# Editing a minibinder against a DUF86 domain-containing protein

The target is a DUF86 domain-containing protein from Siphonobacter.

Target sequence: MKTYEEKCLFEIELSIHEIESSLGTGFVFEEEDTNVLLQETLEREIRLIGRALGRLVEINSVITFTATQSILQFCHSQEDSWDRIWTLLKTHLPSLKKEVQQWLHHE

Starting binder: MSLEEIEEKLENFAEKLSEDSDDLDDLAERIARKIEKVTKLLKKFSSSSSSSDEELKKAKRMAEEALRFIQKAEEFIEKIEEEE

A model of the two together, with the target as the first chain:
Amino acid sequence: MKTYEEKCLFEIELSIHEIESSLGTGFVFEEEDTNVLLQETLEREIRLIGRALGRLVEINSVITFTATQSILQFCHSQEDSWDRIWTLLKTHLPSLKKEVQQWLHHE
Amino acid sequence: MSLEEIEEKLENFAEKLSEDSDDLDDLAERIARKIEKVTKLLKKFSSSSSSSDEELKKAKRMAEEALRFIQKAEEFIEKIEEEE
């Protein structure tokens, strides 16, 4: 696997970690009134995942993720309600985490 | 791992990243911000006398998980720099 492909995969893994940290720590370690900050953080990280996925699609179509089309569709839309973000994460975060680790560790 | 050991490792990684950030400014910046965030959370709980033992244990566990990811990221950044 080329180093640039590995960088894109690592960026996805980093964003997954940030998402999980924000969801797990939002009540305990960050400010109490954080619903807006949490939504903005999750949206930012999803868009970073979409950017990395878009780069991977352009350079190596063999590296695929179950969530690619759903995330790219979200990134092209300006609708970013909490319900859309939560549904996207609930549906796809488990596969994103599993697949990025498989690509990084099985090359 | 003690809280003091975690804080020391975070400071060491932050120093390393500031030395190498010129070549990987986007990724290195994201990791440096993560280090700062974890350090701030640890200082918040270590200086608070109102924190319960359970809250401190959660903060420590989360910091240890973050430190493992930060170490993995530093190793990857070093790999990229060696190829350039």

All structures and outcomes here are computed predictions, with no experiment to confirm them.

## M62Y and E65Q

In the binder's third helix, M62 rests against target T25 and E65 grazes target H17. What happens when they become tyrosine and glutamine?

The score is about level, so the starting design remains the incumbent, the best design so far. Y62 spreads over target S21, T25, F27 and F29, while Q65 still only grazes H17. Binder K37 loses its salt bridge to target E18, which may offset the added packing.

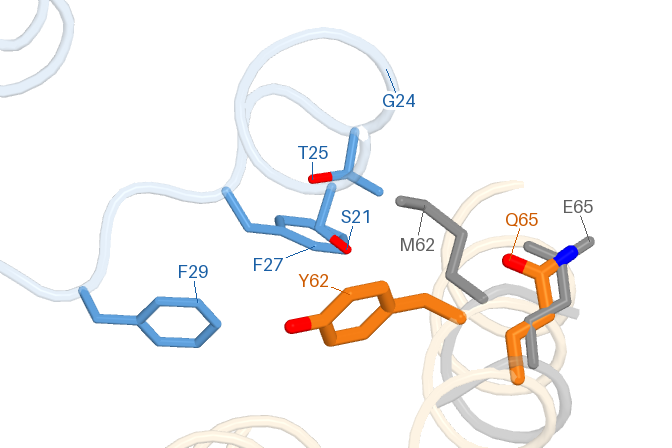
M62Y and E65Q near target S21, T25, F27 and F29, with old side chains gray, new ones orange and target residues blue. Throughout, dashed lines are the polar contacts of just the one model drawn; the discussion ignores those that don't recur across predictions.

## K72E and A73F

Binder K72 and A73, in the third helix, both touch target F10, and K72 forms a salt bridge with target E13. How does a charge reversal fare alongside a larger side chain?

The variant is inferior by the score. E72 still touches F10 but sits near the like charge of E13. F73 hardly meets F10, and binder L27 loses its contact with that ring. Repulsion and a poor fit are both plausible causes.

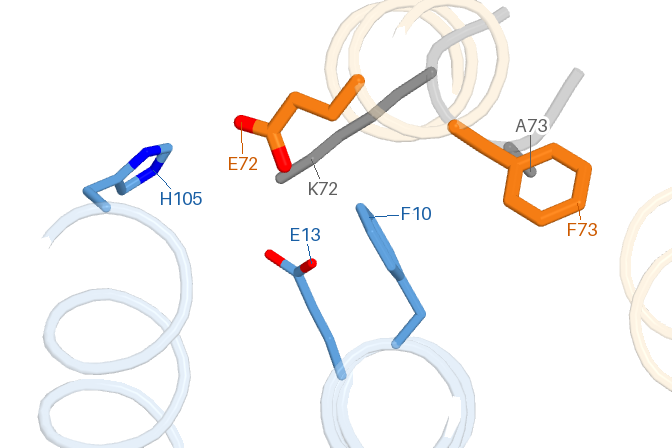
K72E and A73F beside target F10, E13 and H105.

## I6Q

Binder I6, in the first helix, has no lasting contact with the target. Does a polar glutamine here matter?

It does: this step is inferior by the score. Q6 makes no steady contact either, though binder R30 now lies near target R51, another positive residue. Isoleucine may help hold the binder's helices together, which interface contacts cannot show.

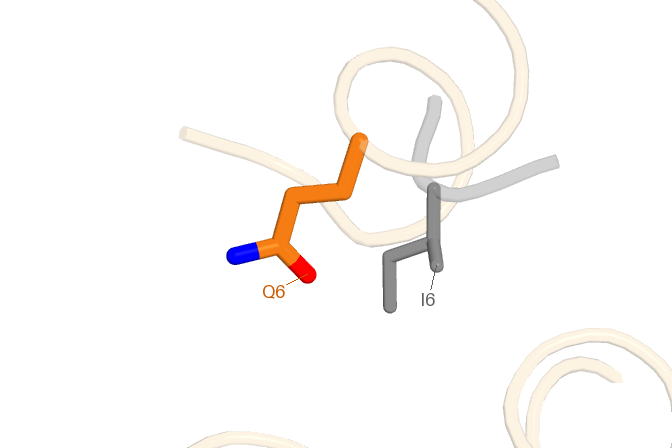
I6Q, with no target residue near enough to draw.

## L27K and R30E

In the binder's second helix, L27 leans on target F10. Binder R30 lies against target L14, hydrogen-bonds to S15 and pairs with E45. What follows from charging the first position and reversing the charge of the second?

The result is far inferior by the score, and the binder can no longer be placed reliably on the target. Lysine probably suits F10 poorly, and glutamate would face the acidic E45, but either edit could be responsible.

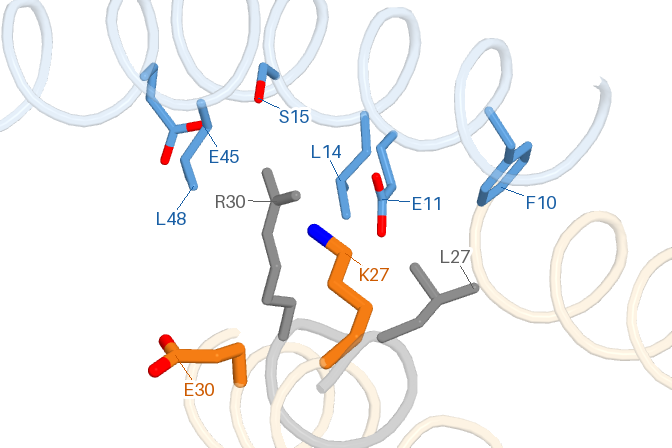
L27K and R30E overlaid on the earlier pose, near target F10, L14, S15 and E45.

## A59D and A66T

In the third helix, binder A59 has no steady target partner and A66 just brushes target H17. How do aspartate and threonine compare with these alanines?

By the score, the pair is inferior. T66 settles against H17, D59 finds no partner, and binder R30 again approaches target R51. Both new residues favor helices less than alanine does, a possible cost that the closer contact fails to repay.

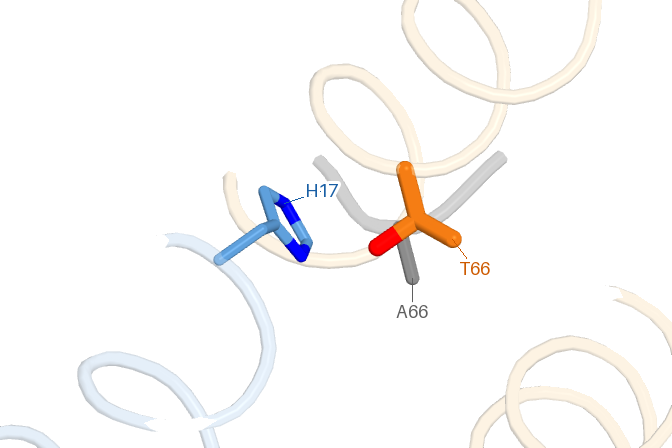
A66T next to target H17.

## L41T

Binder L41, in the second helix, makes no consistent target contact. What does the smaller, more polar threonine do?

It leaves the score essentially unchanged, and the incumbent stays. T41 also lacks a steady contact, which suggests that this design asks little of the position.

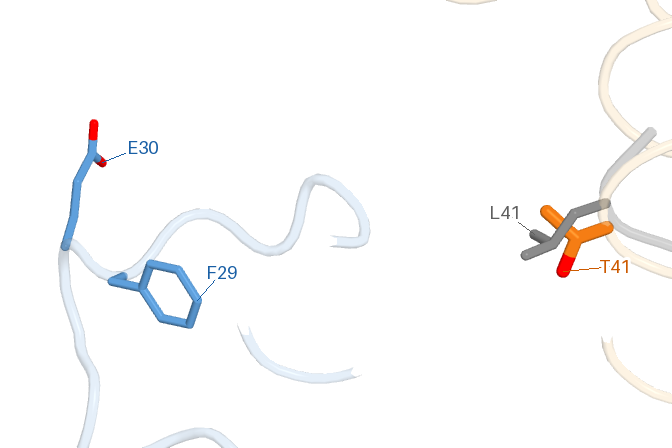
L41T with target F29 and E30.

## F45Y

One turn along the same helix, binder F45 likewise has no regular target partner. Does adding a hydroxyl to its ring change anything?

The variant roughly ties with the incumbent and is not kept. Y45 gains no lasting contact, so the hydroxyl appears to find nothing useful on the target.

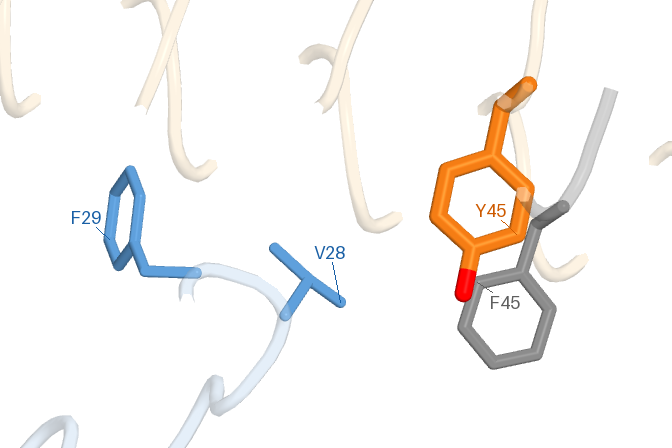
F45Y with target V28 and F29.

## D23S and K34F

Binder D23 sits in a loop without a steady target contact. K34, in the binder's second helix, touches and hydrogen-bonds to target H17 and forms a salt bridge with E18. What comes of serine in the loop and phenylalanine in the helix?

This design is far superior by the score and becomes the incumbent, carrying both edits forward. F34 lies across target L14, H17 and E18, while S23 has no target partner. Elsewhere, binder L27 reaches target K7, binder K37 hydrogen-bonds to target S22, and binder E65 meets target H17. Binder K72 and E83 lose their polar links to target E13 and T3, respectively.

A ring can cover leucine, histidine and the carbon stem of glutamate, which probably suits this patch better than lysine's polar bonds. A contribution from D23S cannot be excluded.

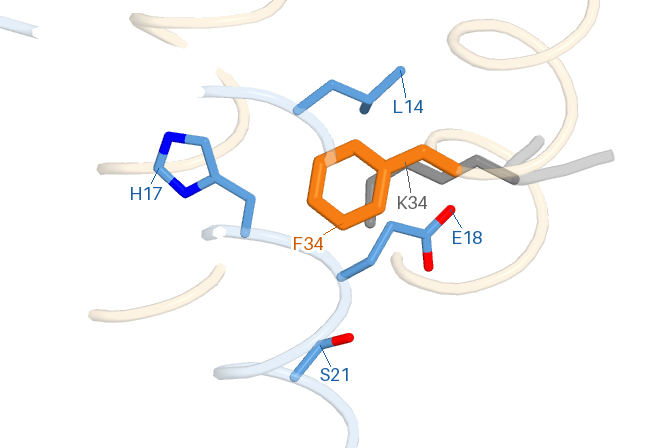
K34F among target L14, H17, E18 and S21.

## K37R

Binder K37, in the second helix, now pairs with target E18 and hydrogen-bonds to S21 and S22. How does arginine serve in its place?

The two are about even by the score, so lysine stays. R37 makes the same bonds, and binder D26 gains a salt bridge to target R51. Either long, positive side chain seems adequate here.

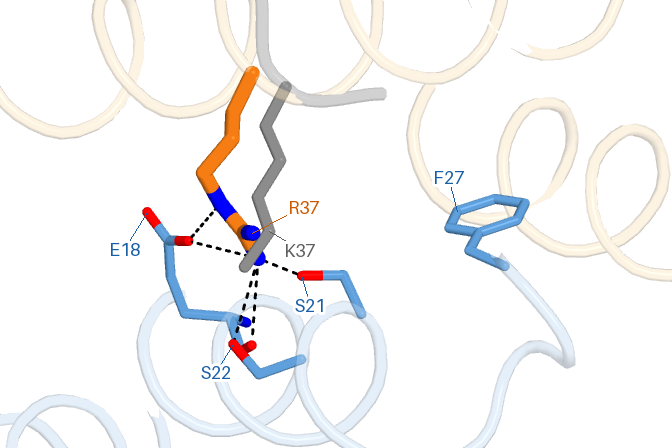
K37R facing target E18, S21 and S22.

## K72N

In the incumbent, binder K72 rests against target H105. What if this third-helix residue becomes a short, neutral asparagine?

The score hardly moves, and the edit is not adopted. N72 touches target F10 instead. A positive charge therefore seems dispensable at this position in the current design.

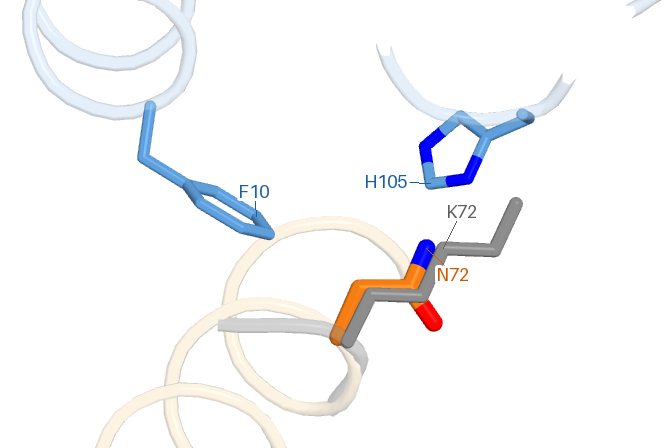
K72N with target F10 and H105.

## F69Y and F76Q

On the binder's third helix, F69 contacts target F10, E13, L14 and H17, while F76 contacts target T3, E6, K7 and F10. How does the design respond when both become more polar?

It is far inferior by the score, with no dependable arrangement predicted for the complex. Burying a hydroxyl at 69 could be costly, as could losing the ring at 76, but this step cannot separate the two.

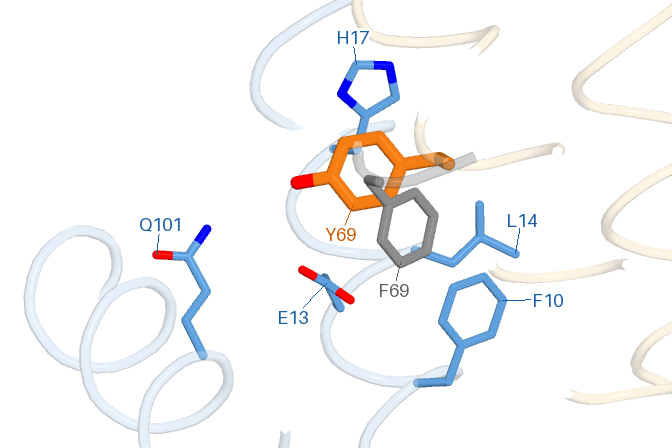
F69Y near target F10, E13, L14 and H17.

## D26E and F69L

Binder D26, in the second helix, currently lacks a steady target contact, whereas F69 sits among target F10, E13, L14 and H17. What do a longer acid and a leucine bring?

Together they prove far inferior by the score. E26 forms a salt bridge with target R51, and L69 keeps the ring's partners except L14. Binder R30 gains contacts with target L48 and the E11 backbone but nears the positive R51. Leucine may be too small to fill the site, although its effect is not isolated.

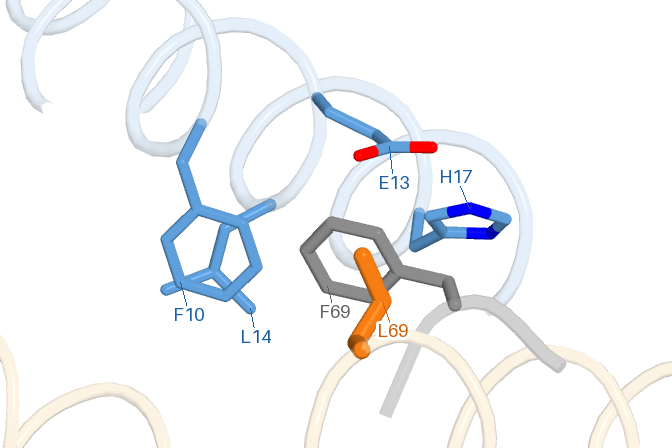
F69L amid target F10, E13, L14 and H17.

## F34N and F76Y

Binder F34 covers target L14, H17 and E18, and binder F76 covers target T3, E6, K7 and F10. What is the effect of giving both positions side chains that can hydrogen-bond?

By the score, the variant is far inferior. N34 bonds to E18 but gives up the ring's packing, and Y76 retains only E6 and F10. Binder E65 also loses a salt bridge to target K97. Reduced nonpolar coverage at either site, or both, is a likely reason.

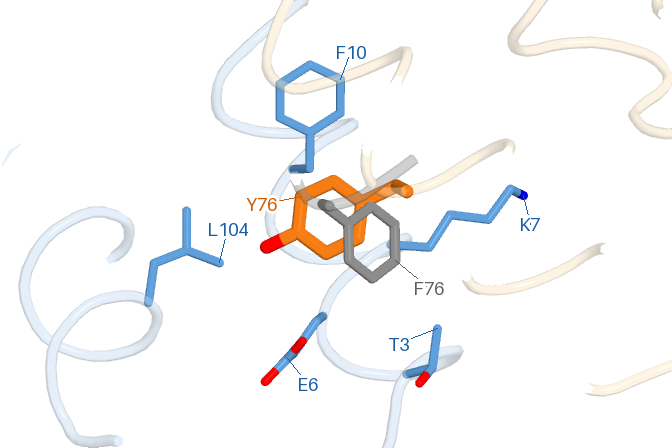
F76Y beside target T3, E6, K7 and F10.

## K37R and F76A

Arginine again replaces binder K37, the partner of target E18, S21 and S22. Where does the design stand if binder F76, against target T3, E6, K7 and F10, also becomes alanine?

It comes out far inferior by the score. R37 preserves the lysine's bonds, while A76 reaches only F10. Since K37R alone is neutral, the loss points to F76A, probably because a methyl group cannot span the surface that the ring covers.

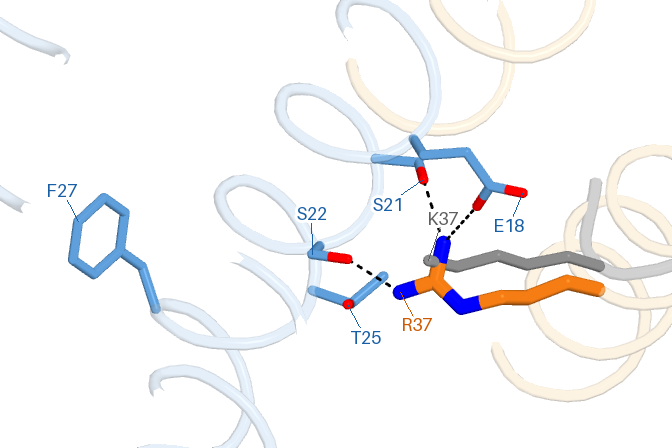
K37R near target E18, S21, S22 and T25.

## R30S and F76R

Binder R30 engages target L14, S15 and E45, and binder F76 lies over target T3, E6, K7 and F10. How do serine at 30 and arginine at 76 fare?

This step is far inferior by the score, and the binder's placement becomes uncertain. Serine cannot supply arginine's reach or charge, and R76 would put a charge where a ring was packed. Either could unsettle the interface.

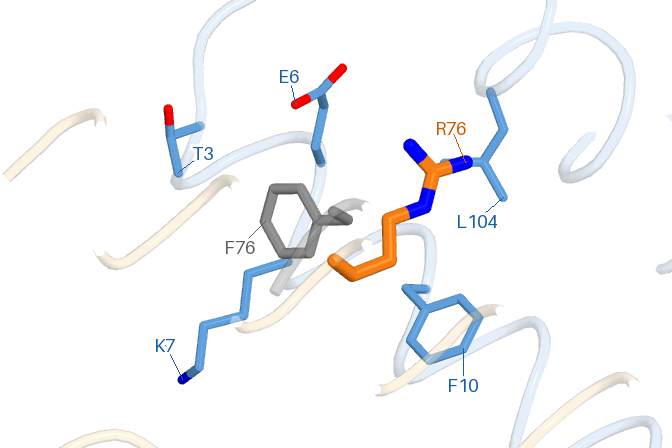
F76R with target T3, E6, K7 and F10.

## M1S

Binder M1, at the tip of the chain, has no steady contact with the target. Does serine make a difference there?

The edit is superior by the score and joins the incumbent. S1 has no target partner either, but binder D25 gains a salt bridge to target K7. That pairing may help, though the contacts do not explain how the edit brings it about.

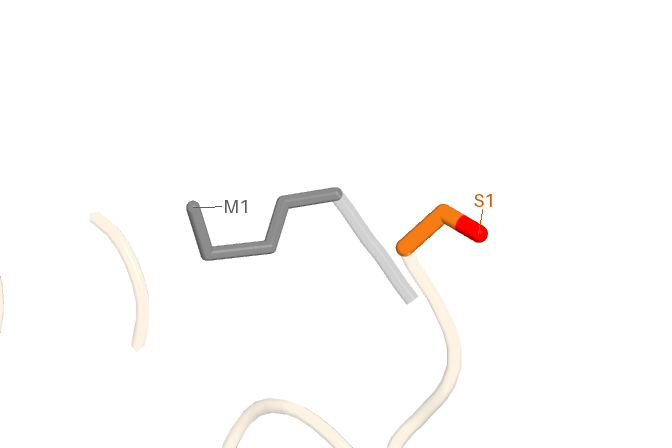
M1S, with no target residue within drawing range.

## L27Y

Binder L27, early in the second helix, nestles against target K7, F10 and E11. What happens with a larger, aromatic tyrosine?

The score marks it as far inferior. Y27 keeps those partners and adds target L14, but binder R30 moves near target R51. Binder K37 loses its bond to the target's E18 backbone, binder L41 leaves target T25, and binder E65 parts from target K97. The bulkier residue may lever the binder out of position, so that a local gain costs contacts farther away.

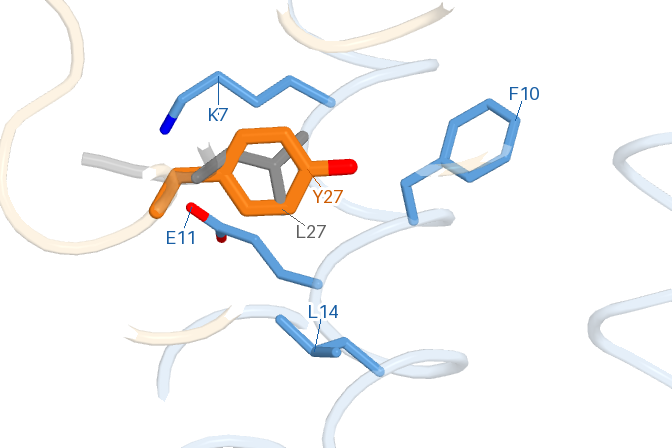
L27Y against target K7, F10, E11 and L14.

## I6Q with M1S, D23S and K34F in place

Binder I6 still makes no lasting target contact. Does glutamine behave differently in the current incumbent?

Once more it is inferior by the score, and isoleucine stays. Q6 has no target partner. Binder K72 picks up target F10, but binder L27 loses it, and binder K37 loses hydrogen bonds to target S21 and the E18 backbone. The same outcome in two backgrounds supports a role for I6 in the binder's own fold.

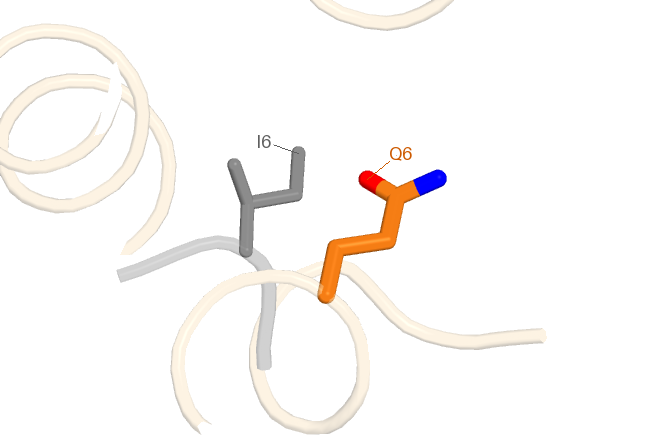
I6Q, with no target residue close enough to appear.

## The resulting design

The best design carries M1S, D23S and K34F. It is far superior to the start by the score, and its interface is predicted with confidence.

Final binder: SSLEEIEEKLENFAEKLSEDSDSLDDLAERIARFIEKVTKLLKKFSSSSSSSDEELKKAKRMAEEALRFIQKAEEFIEKIEEEE

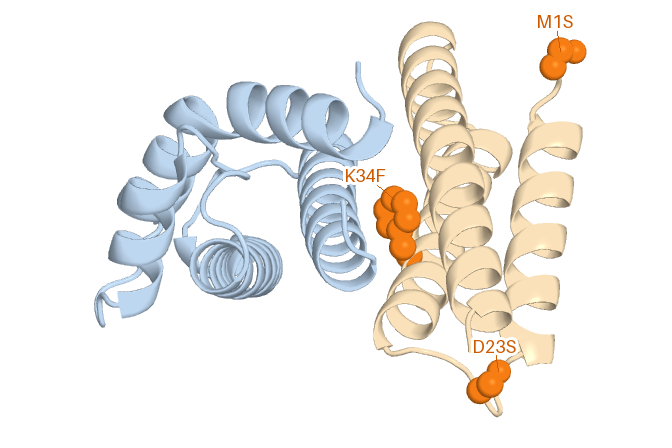
The final complex, with the target pale blue, the binder pale orange and side chains that differ from the start as orange spheres.

## What this target wants from a binder

The predictions favor nonpolar packing along the target helix that bears F10, L14 and H17. Binder F34, F69 and F76 supply much of it, and every variant that replaces one of these phenylalanines is far inferior by the score. The evidence is clearest for F76, since the other two change only alongside edits never tested alone. Near target F10, leucine is favored over tyrosine at binder position 27, and alanine remains the safer choice at 73.

Charged residues surround this core in the model. Binder R30 reaches target S15 and E45, and both paired edits that remove it leave the placement uncertain. Binder position 37 takes lysine or arginine to meet target E18, S21 and S22. Binder D25, E65, K72 and K79 pair with target K7, K97, E107 and E6, respectively, though the charge at 72 seems optional in an earlier design.

The predictions argue against shrinking the core rings or making them polar, adding bulk beside target F10, and putting glutamine at binder position 6. An acid facing target E13 or E45 is also suspect, as is any shift that brings binder R30 near target R51. Added contacts alone are a poor guide: the favored design keeps the three rings seated with the surrounding polar bonds in place.